Student: What is the starting design, and how does it sit on its target?

The target, a bacterial RelE/ParE family toxin from a type II toxin-antitoxin system: MPFEIILAPEANADLRGIRAFHRAEILGAIDSHLQYAPTNLSRSRIKRLRLIDSPAYRLRVGDYRVYYDVNDDAQTVNILRVIHKGDSARYLGEAGGDA

The starting nanobody: EVQLVESGGGLVQPGGSLRLSCAASGRTLSNDSMAWFRQAPGQEREFVAGIFGSDGITLYADSVRGRFTNSRDNSKNTLYLQMNSLRAEDTAVYYCAAIYGIDRDDVYRADYYFYWGQGTLVTVSS

Modelled complex:
């Protein structure tokens, strides 16, 4: 059974602000990598973020980072934000500070 | 590659019926937010009906409630819109749209959907 993928309102807004070509690549990567094995870590594609409670995971797609949580009991992937790599350190600092 | 292809539009008299289909490929849509939007000339796209999430909750615009029925056949990866008691104001191009799960308060917003079909024309005229 594939995971149900859910876009938070902020992630939807992030995607609306990304040029269509890059958005299509990001959506394709979400489909390819997060439906069946969202916690299958790799050296460069999927990373677990252990220093903060949420987001718990990151998917890399070119210059973009998809930040998400996984609920194994509900079989859901919650896409929280889609951030350009140039803004990722700022985003993660703010997310950790909110904990 | 995700594709949505609408069919079933045409010319029909007021009071008539049509059934629209939206066939999807490249992605299984059983857990998605899926909706029909329509656009008359000179107007913005407006929400008509949708089916949302794996439990298949359906919502309708007030203007079509009781006349239109939205359904999904997961075995065929296809969304249907049965349109009964058609009126002249139903004349529009009807679009199928899809995206992952989104907040139910946001499902009416066309800018929240990133997959779109090409549209099928429905003309209701005497």
């Amino acid at each position: 059974m594939p995971f149900e993928i859910i876009l938070a309102p902020e992630a939807n807004a992030d995607l609306r602000g990304i040029r269509a070509f890059h958005r299509a690549e990001i959506l394709g990567a979400i489909d390819s990598h997060l439906q069946y094995a969202p916690t299958n870590l790799s050296r460069s594609r999927i990373k677990r973020l252990r220093l903060i409670d949420s987001p718990a995971y990151r998917l890399r797609v070119g210059d973009y980072r998809v930040y998400y949580d996984v609920n194994d009991d509900a079989q859901t992937v919650n896409i929280l934000r889609v951030i350009h790599k140039g803004d990722s350190a700022r985003y993660l600092g703010e997310a950790g500070g909110d904990a | 590659e995700v594709q949505l292809v609408e069919s079933g539009g045409g010319l029909v008299q007021p009071g008539g019926s049509l059934r629209l289909s939206c066939a999807a490929s490249g992605r299984t849509l059983s857990n998605d937010s899926m909706a029909w939007f329509r656009q008359a000339p000179g107007q913005e796209r407006e929400f008509v009906a949708g089916i949302f999430g794996s439990d298949g909750i359906t919502l309708y615009a007030d203007s079509v409630r009781g006349r239109f029925t939205n359904s999904r056949d997961n075995s065929k990866n296809t969304l249907y819109l049965q349109m009964n008691s058609l009126r002249a104001e139903d004349t529009a191009v009807y679009y199928c749209a899809a995206i992952y799960g989104i907040d139910r308060d946001d499902v009416y917003r066309a800018d929240y959907y990133f997959y779109w079909g090409q549209g099928t024309l429905v003309t209701v005229s005497s």

Tutor: It sits mainly through CDR3. Numbering sequentially along each chain, rather than by an antibody scheme, binder Gly101 makes backbone hydrogen bonds with target strand residues Ile5 and Leu7, and binder Ile99 rests on that leucine. Binder Tyr100 lies between the strand and target helix residues Leu27, Ile30 and Asp31. Binder Phe114 meets target Asn12, Leu15, Arg16, Arg23 and Leu27. Salt bridges join binder Asp111 to target Arg16, and binder Arg27, in CDR1, to target Asp31. All structures and outcomes here are predictions, with no measurements behind them.

Student: What does I99T+Y100L do in CDR3?

Tutor: It ranks far worse than the start. Both original side chains lie against target Leu7, and the tyrosine also hydrogen-bonds to target Asp31 and the Leu27 backbone. With threonine and leucine, the nanobody has no reliable placement. Lost nonpolar surface is a likely cause, though the two mutations cannot be separated.

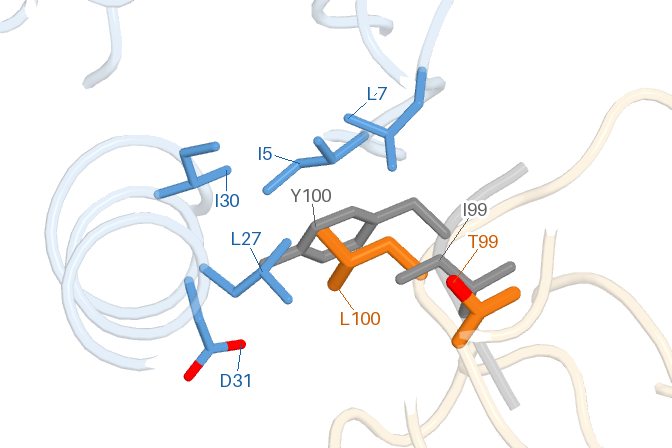
I99T+Y100L beside target Ile5, Leu7, Leu27, Ile30 and Asp31, with old side chains gray, new ones orange and target residues blue. Dashes in these pictures mark polar contacts in a single prediction; the text goes by what most predictions agree on, which may be fewer bonds.

Student: And S54H, in CDR2?

Tutor: That comes out behind in the prediction. Binder Ser54 only grazes target Glu4, whereas histidine reaches it with a hydrogen bond. The contacts don't explain the setback.

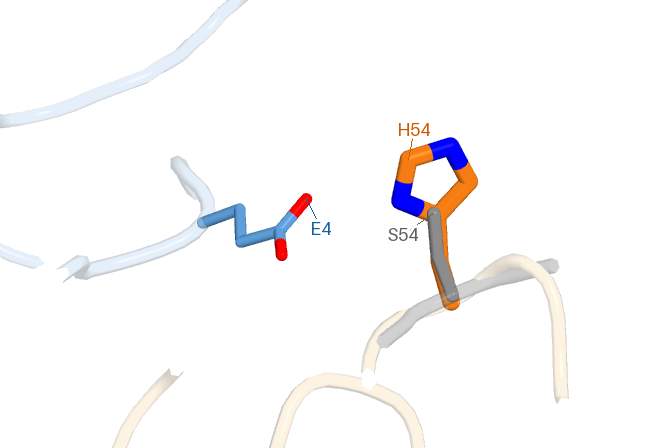
S54H beside target Glu4.

Student: How does N31T+G101V+Y112N fare?

Tutor: It ranks better and becomes the parent sequence, the design on which further mutations are made. Binder Val101 keeps glycine's backbone bonds and adds side-chain contact with target Glu4 and Ile6, while binder Ile102 now touches target Leu7. Valine favors strand geometry, which may suit this pairing. Binder Asn112 retains the contacts with target Asn12 and hydrogen-bonds to target Arg16, where tyrosine rested against it. In CDR1, Thr31 largely lets go of target Glu4. No single mutation can take the credit.

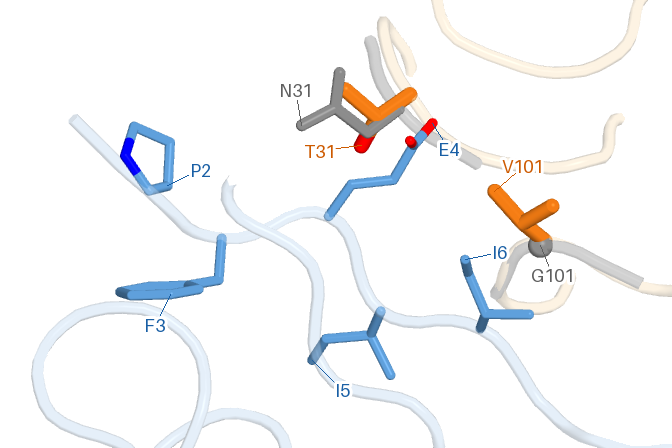
N31T+G101V along the target stretch from Pro2 to Ile6.

Student: What happens with Y100R+F114L?

Tutor: This step is expected to reduce affinity sharply. The parent's two rings both lean on target Leu27, among other nonpolar side chains, and the variant finds no convincing pose. A charge at one site and a smaller side chain at the other could each spoil the fit.

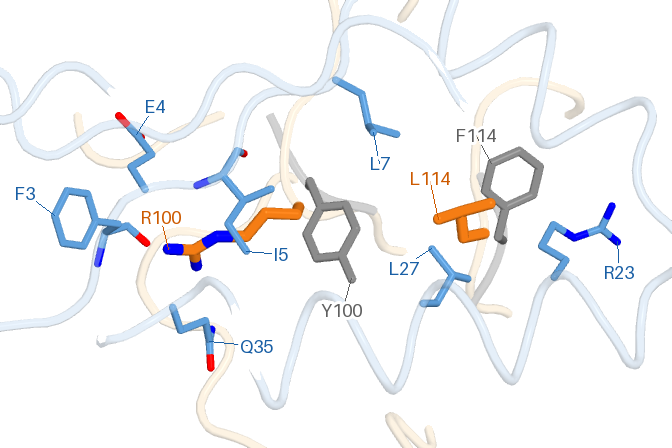
Y100R+F114L laid onto the parent's pose, near target Ile5, Leu7, Arg23 and Leu27.

Student: What about F114R alone?

Tutor: It ranks far worse. Binder Phe114 sits against target Leu15 and Leu27, flanked by target Arg16 and Arg23. With arginine there, the binding position becomes uncertain, plausibly because a positive charge suits neither the leucines nor their positive neighbors.

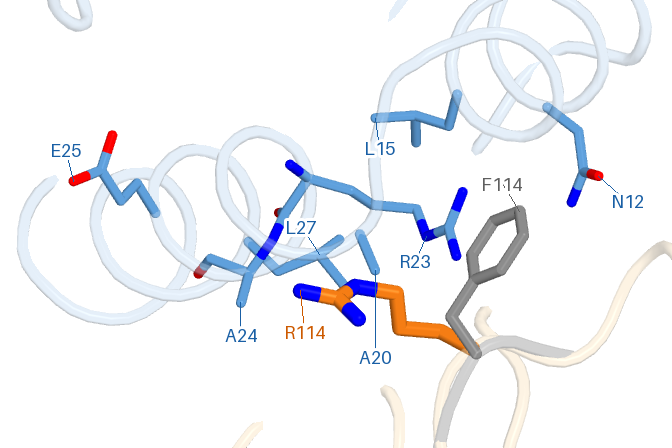
F114R overlaid on the parent's pose, among target Asn12, Leu15, Arg23 and Leu27.

Student: And G53K+F114K+Y115M, spanning CDR2 and CDR3?

Tutor: The prediction puts it far behind. In the parent, binder Gly53 skims target Glu4, Phe114 fills its site on the helices, and binder Tyr115 touches target Leu27 and hydrogen-bonds to target Asp31. No dependable arrangement emerges for the variant. Lysine at 114 may share arginine's problem, but the other mutations could contribute.

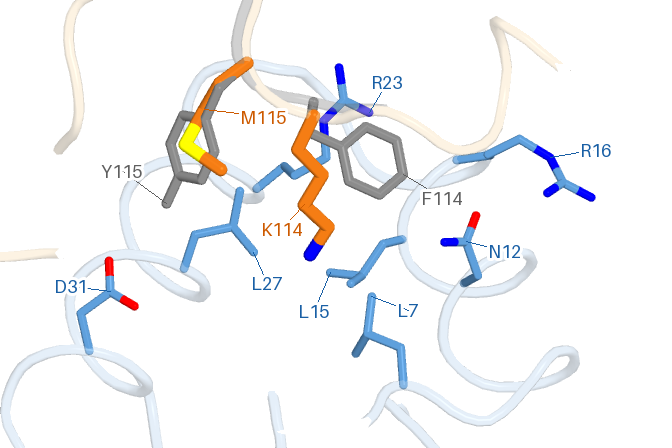
F114K+Y115M placed on the parent's pose, with target Leu15, Arg16, Arg23, Leu27 and Asp31.

Student: F114Y adds a hydroxyl to the ring. What follows?

Tutor: A large expected reduction in affinity. The ring still meets target Leu15, Arg23 and Leu27, and tyrosine forms hydrogen bonds with target Asn12. However, its contact with target Arg16 goes, and binder Asn112 loses its backbone hydrogen bond to Asn12. Accommodating the hydroxyl seems to disturb the neighboring loop.

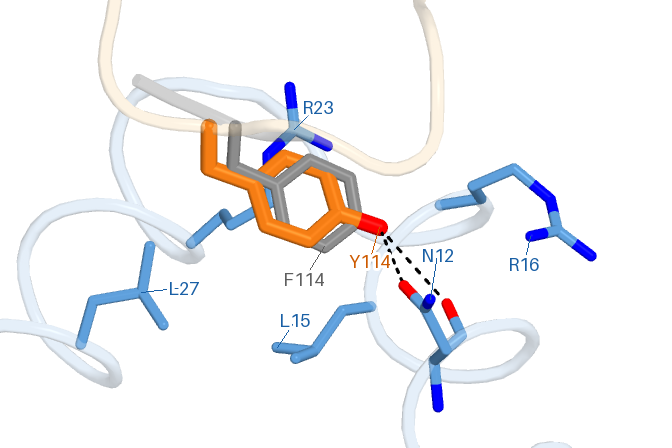
F114Y among target Asn12, Leu15, Arg16, Arg23 and Leu27.

Student: What does R27Y do in CDR1?

Tutor: It ranks far worse than the parent sequence. Binder Arg27 lies against target Asp31 and forms a salt bridge with it, while the tyrosine variant cannot be placed with confidence. Losing the charge pairing may matter, as may fitting a bulky ring there.

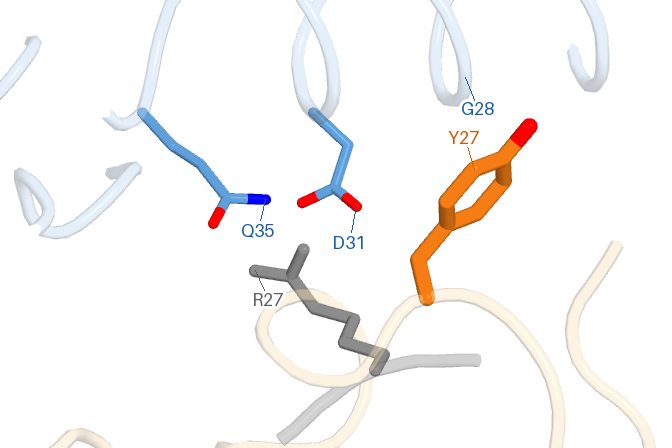
R27Y near target Gly28, Asp31 and Gln35.

Student: How about Y100G?

Tutor: Affinity is expected to fall steeply. Glycine removes the ring spanning target Ile5, Leu7, Leu27 and Ile30, along with the hydroxyl's hydrogen bonds, and no trustworthy pose remains. It probably leaves a gap and loosens the loop. This step shows that position 100 matters by itself.

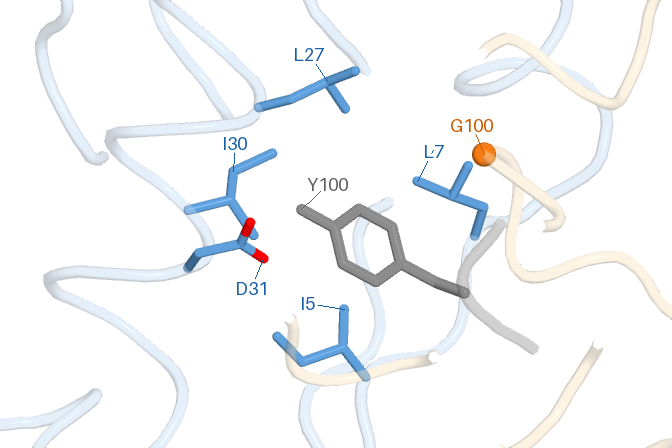
Y100G superimposed on the parent's pose, with target Ile5, Leu7, Leu27, Ile30 and Asp31.

Student: And F114T?

Tutor: It comes out far behind, with no settled placement. Threonine is short and partly polar, so it presumably cannot reach from target Leu15 to Leu27 as phenylalanine does. Since it is neutral, charge alone cannot account for the losses at this position.

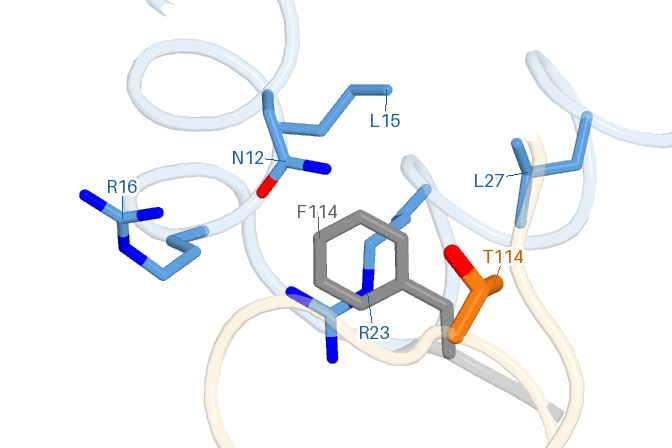
F114T laid onto the parent's pose, beside target Asn12, Leu15, Arg16, Arg23 and Leu27.

Student: What is predicted for V101D?

Tutor: It ranks far worse. Valine's packing against target Glu4 and Ile6 disappears, the backbone bond to target Ile5 goes while the one to Leu7 survives, and the nanobody shifts. Aspartate puts a negative charge beside Glu4 and is a poor strand former, either of which could disrupt the pairing.

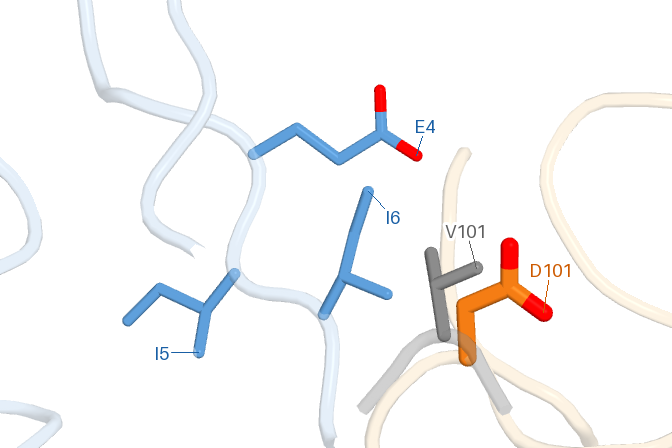
V101D next to target Glu4, Ile5 and Ile6.

Student: What about Y115W, near the end of CDR3?

Tutor: This mutation is expected to enhance affinity, and it joins the parent sequence. Tryptophan keeps the contact with target Leu27 but gives up tyrosine's hydrogen bond to target Asp31. Binder Ile99 now reaches Leu27 too. Better coverage of that leucine may outweigh the lost bond.

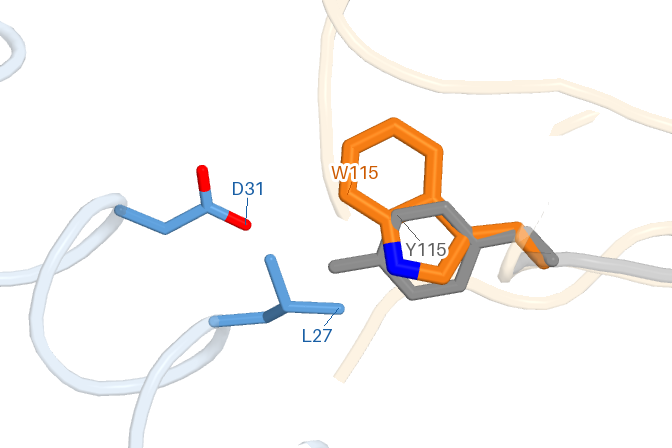
Y115W beside target Leu27 and Asp31.

Student: How does Y100H compare?

Tutor: It ranks worse. Histidine keeps contact with target Ile5 and Leu7 and a hydrogen bond to target Asp31, but loses Leu27 and Ile30 on the target helix. Binder Arg27 also drops a hydrogen bond to target Gln35. The smaller, more polar ring appears less able to bridge strand and helix.

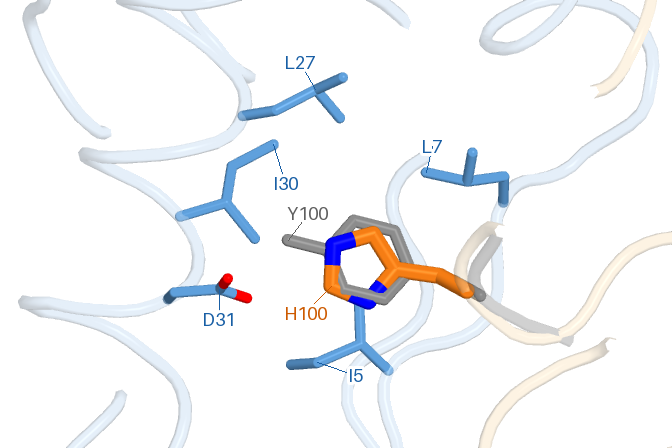
Y100H with target Ile5, Leu7, Leu27, Ile30 and Asp31.

Student: And F52G+Y100F?

Tutor: The pair comes out ahead, and both mutations are carried forward. Binder Phe100 touches the same target residues as tyrosine, without the hydrogen bonds to Asp31 and the Leu27 backbone, which suggests that the ring matters more than its hydroxyl. The gain comes despite binder Arg27 losing its bond to target Gln35 and binder Thr31 its contact with target Glu4. Position 52, in CDR2, has no lasting target contact before or after, but could act indirectly, so the credit stays with the pair.

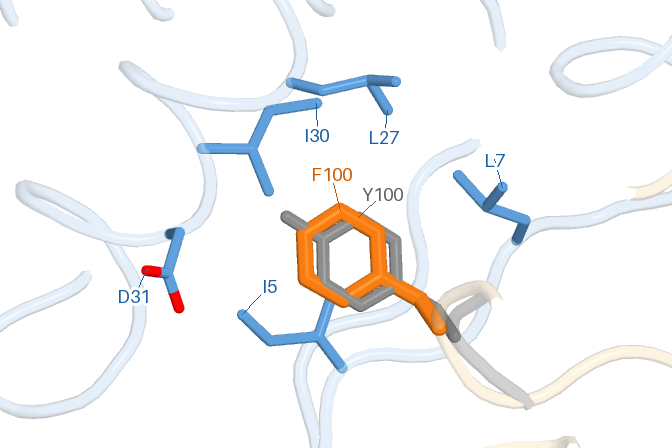
Y100F amid target Ile5, Leu7, Leu27, Ile30 and Asp31.

Student: What does F100L+N112E+F114L give?

Tutor: It ranks far worse than the new parent sequence, and its pose is unresolved. Both phenylalanines give way to leucine, and the asparagine that bonds to target Asn12 and Arg16 is replaced. Glutamate might in principle pair with that arginine, but nothing here shows it. Leucine may lack the breadth of a ring, although this step isolates none of the mutations.

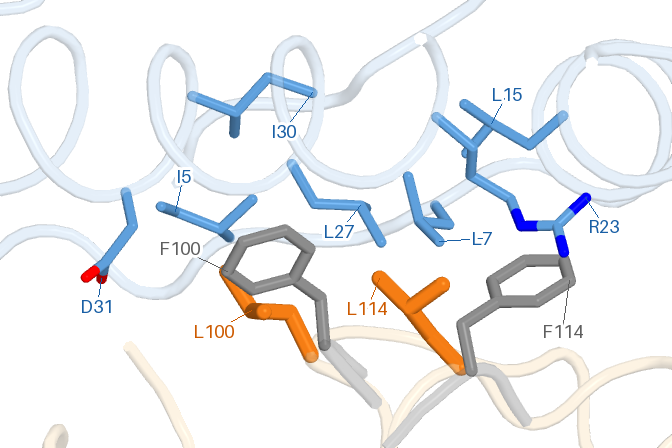
F100L+F114L overlaid on the parent's pose, with target Ile5, Leu7, Leu15, Arg23, Leu27 and Ile30.

Student: What about D111S+F114L?

Tutor: It is expected to reduce affinity greatly. Binder Ser111 loses aspartate's salt bridge and only brushes target Arg16 and Arg23. Binder Leu114 touches target Ala24 and Leu27, leaving Leu15 and both arginines, and binder Asn112 lets go of target Asn12. New contacts, from binder Arg27, Asp103 and Asp106 to target Gln35, Pro9 and Asn12 respectively, evidently don't compensate. Either mutation could be loosening this end of CDR3.

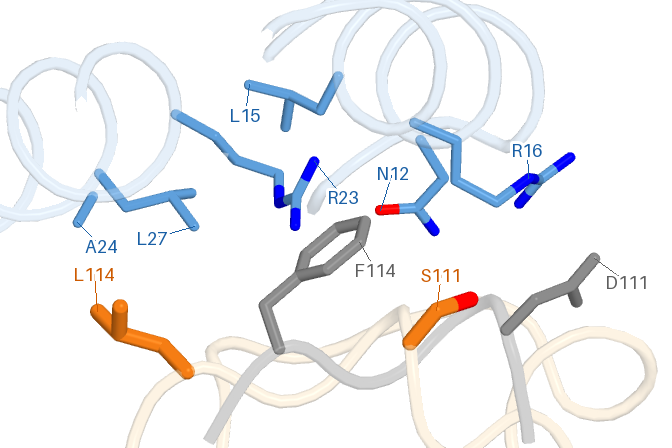
D111S+F114L near target Asn12, Leu15, Arg16, Arg23, Ala24 and Leu27.

Student: How does I99T+R109I turn out?

Tutor: Far behind in the prediction. Binder Ile99 lies against target Leu7 and Leu27, whereas threonine hardly reaches Leu7. Binder Ile109 removes a positive charge near target Arg16, which sounds helpful, but it makes no stable contact, and binder Asp111 loses its salt bridge to that arginine. The lost packing and lost bridge may both contribute.

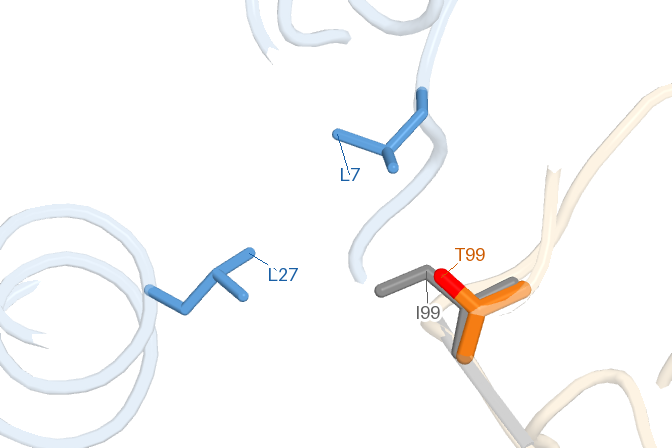
I99T beside target Leu7 and Leu27.

Student: And R27S?

Tutor: That ranks worse. Serine still hydrogen-bonds to target Asp31, and binder Trp115 picks up contact with target Leu27, but the salt bridge is gone. A small polar residue apparently preserves part of arginine's role, which would fit a milder loss than with tyrosine.

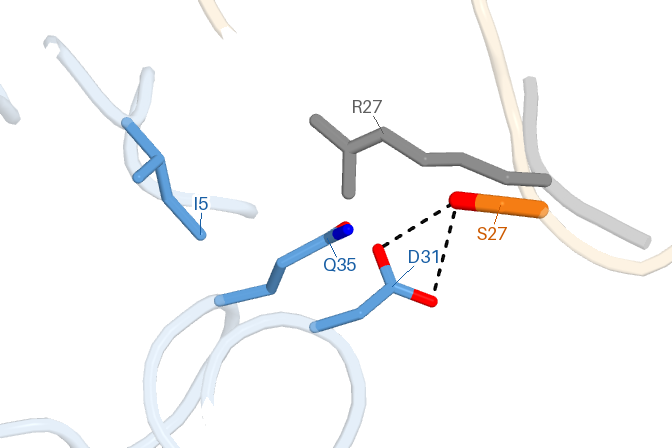
R27S with target Ile5, Asp31 and Gln35.

Student: What happens with G26T+R27K+F100Y?

Tutor: It ranks far worse. Binder Thr26 loses glycine's faint contact with target Asp31, while binder Lys27 keeps the salt bridge to it. Binder Tyr100 retains the nonpolar contacts and hydrogen-bonds to the backbone of target Leu27 and Asp31. These contacts don't explain so large a drop, and no one mutation can be blamed.

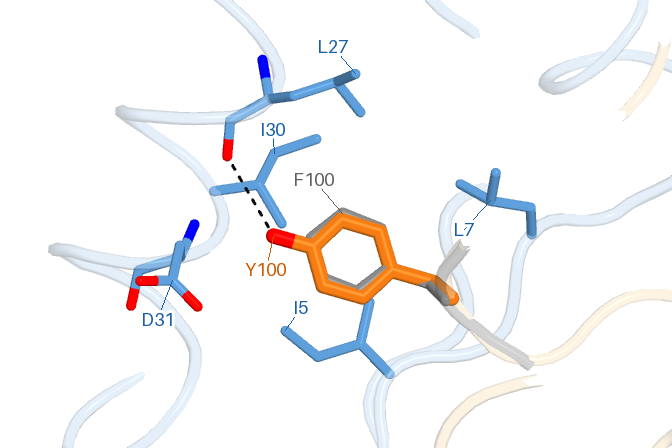
F100Y against target Ile5, Leu7, Leu27, Ile30 and Asp31.

Student: Which design is best overall?

Tutor: The one carrying N31T+F52G+Y100F+G101V+Y112N+Y115W. It ranks far better than the start, and its interface is predicted with confidence.

Its sequence: EVQLVESGGGLVQPGGSLRLSCAASGRTLSTDSMAWFRQAPGQEREFVAGIGGSDGITLYADSVRGRFTNSRDNSKNTLYLQMNSLRAEDTAVYYCAAIFVIDRDDVYRADNYFWWGQGTLVTVSS

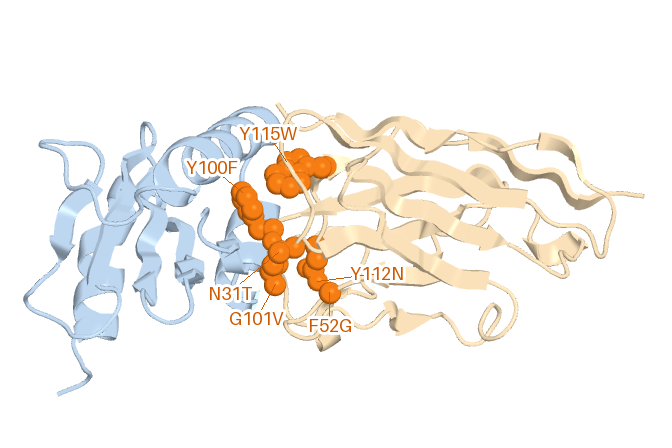
The whole final complex, with the target pale blue, the binder pale orange and side chains that differ from the start as orange spheres.

Student: So what does this target want from a binder?

Tutor: The predictions favor two aromatic anchors in CDR3: phenylalanine at 100, bridging the target's strand and helix, and phenylalanine at 114, against target Leu15 and Leu27. Tyrosine is workable at 100, but every replacement tried at 114, alone or in combination, ranks far worse. They also favor nonpolar support from binder Ile99 and Ile102, and tryptophan over tyrosine at 115, although its direct contact comes and goes. Binder Val101 pairs with the target strand and binder Asn112 bonds to target Asn12 and Arg16, but their benefit is seen only in a combined step.

Around this core, the predictions favor opposite charges, with binder Arg27 facing target Asp31 and binder Asp111 facing target Arg16. They argue against shrinking or charging either anchor, adding a hydroxyl at 114, or placing an acid at 101 beside target Glu4. An extra hydrogen bond is no assurance of a better ranking, especially when it costs packing.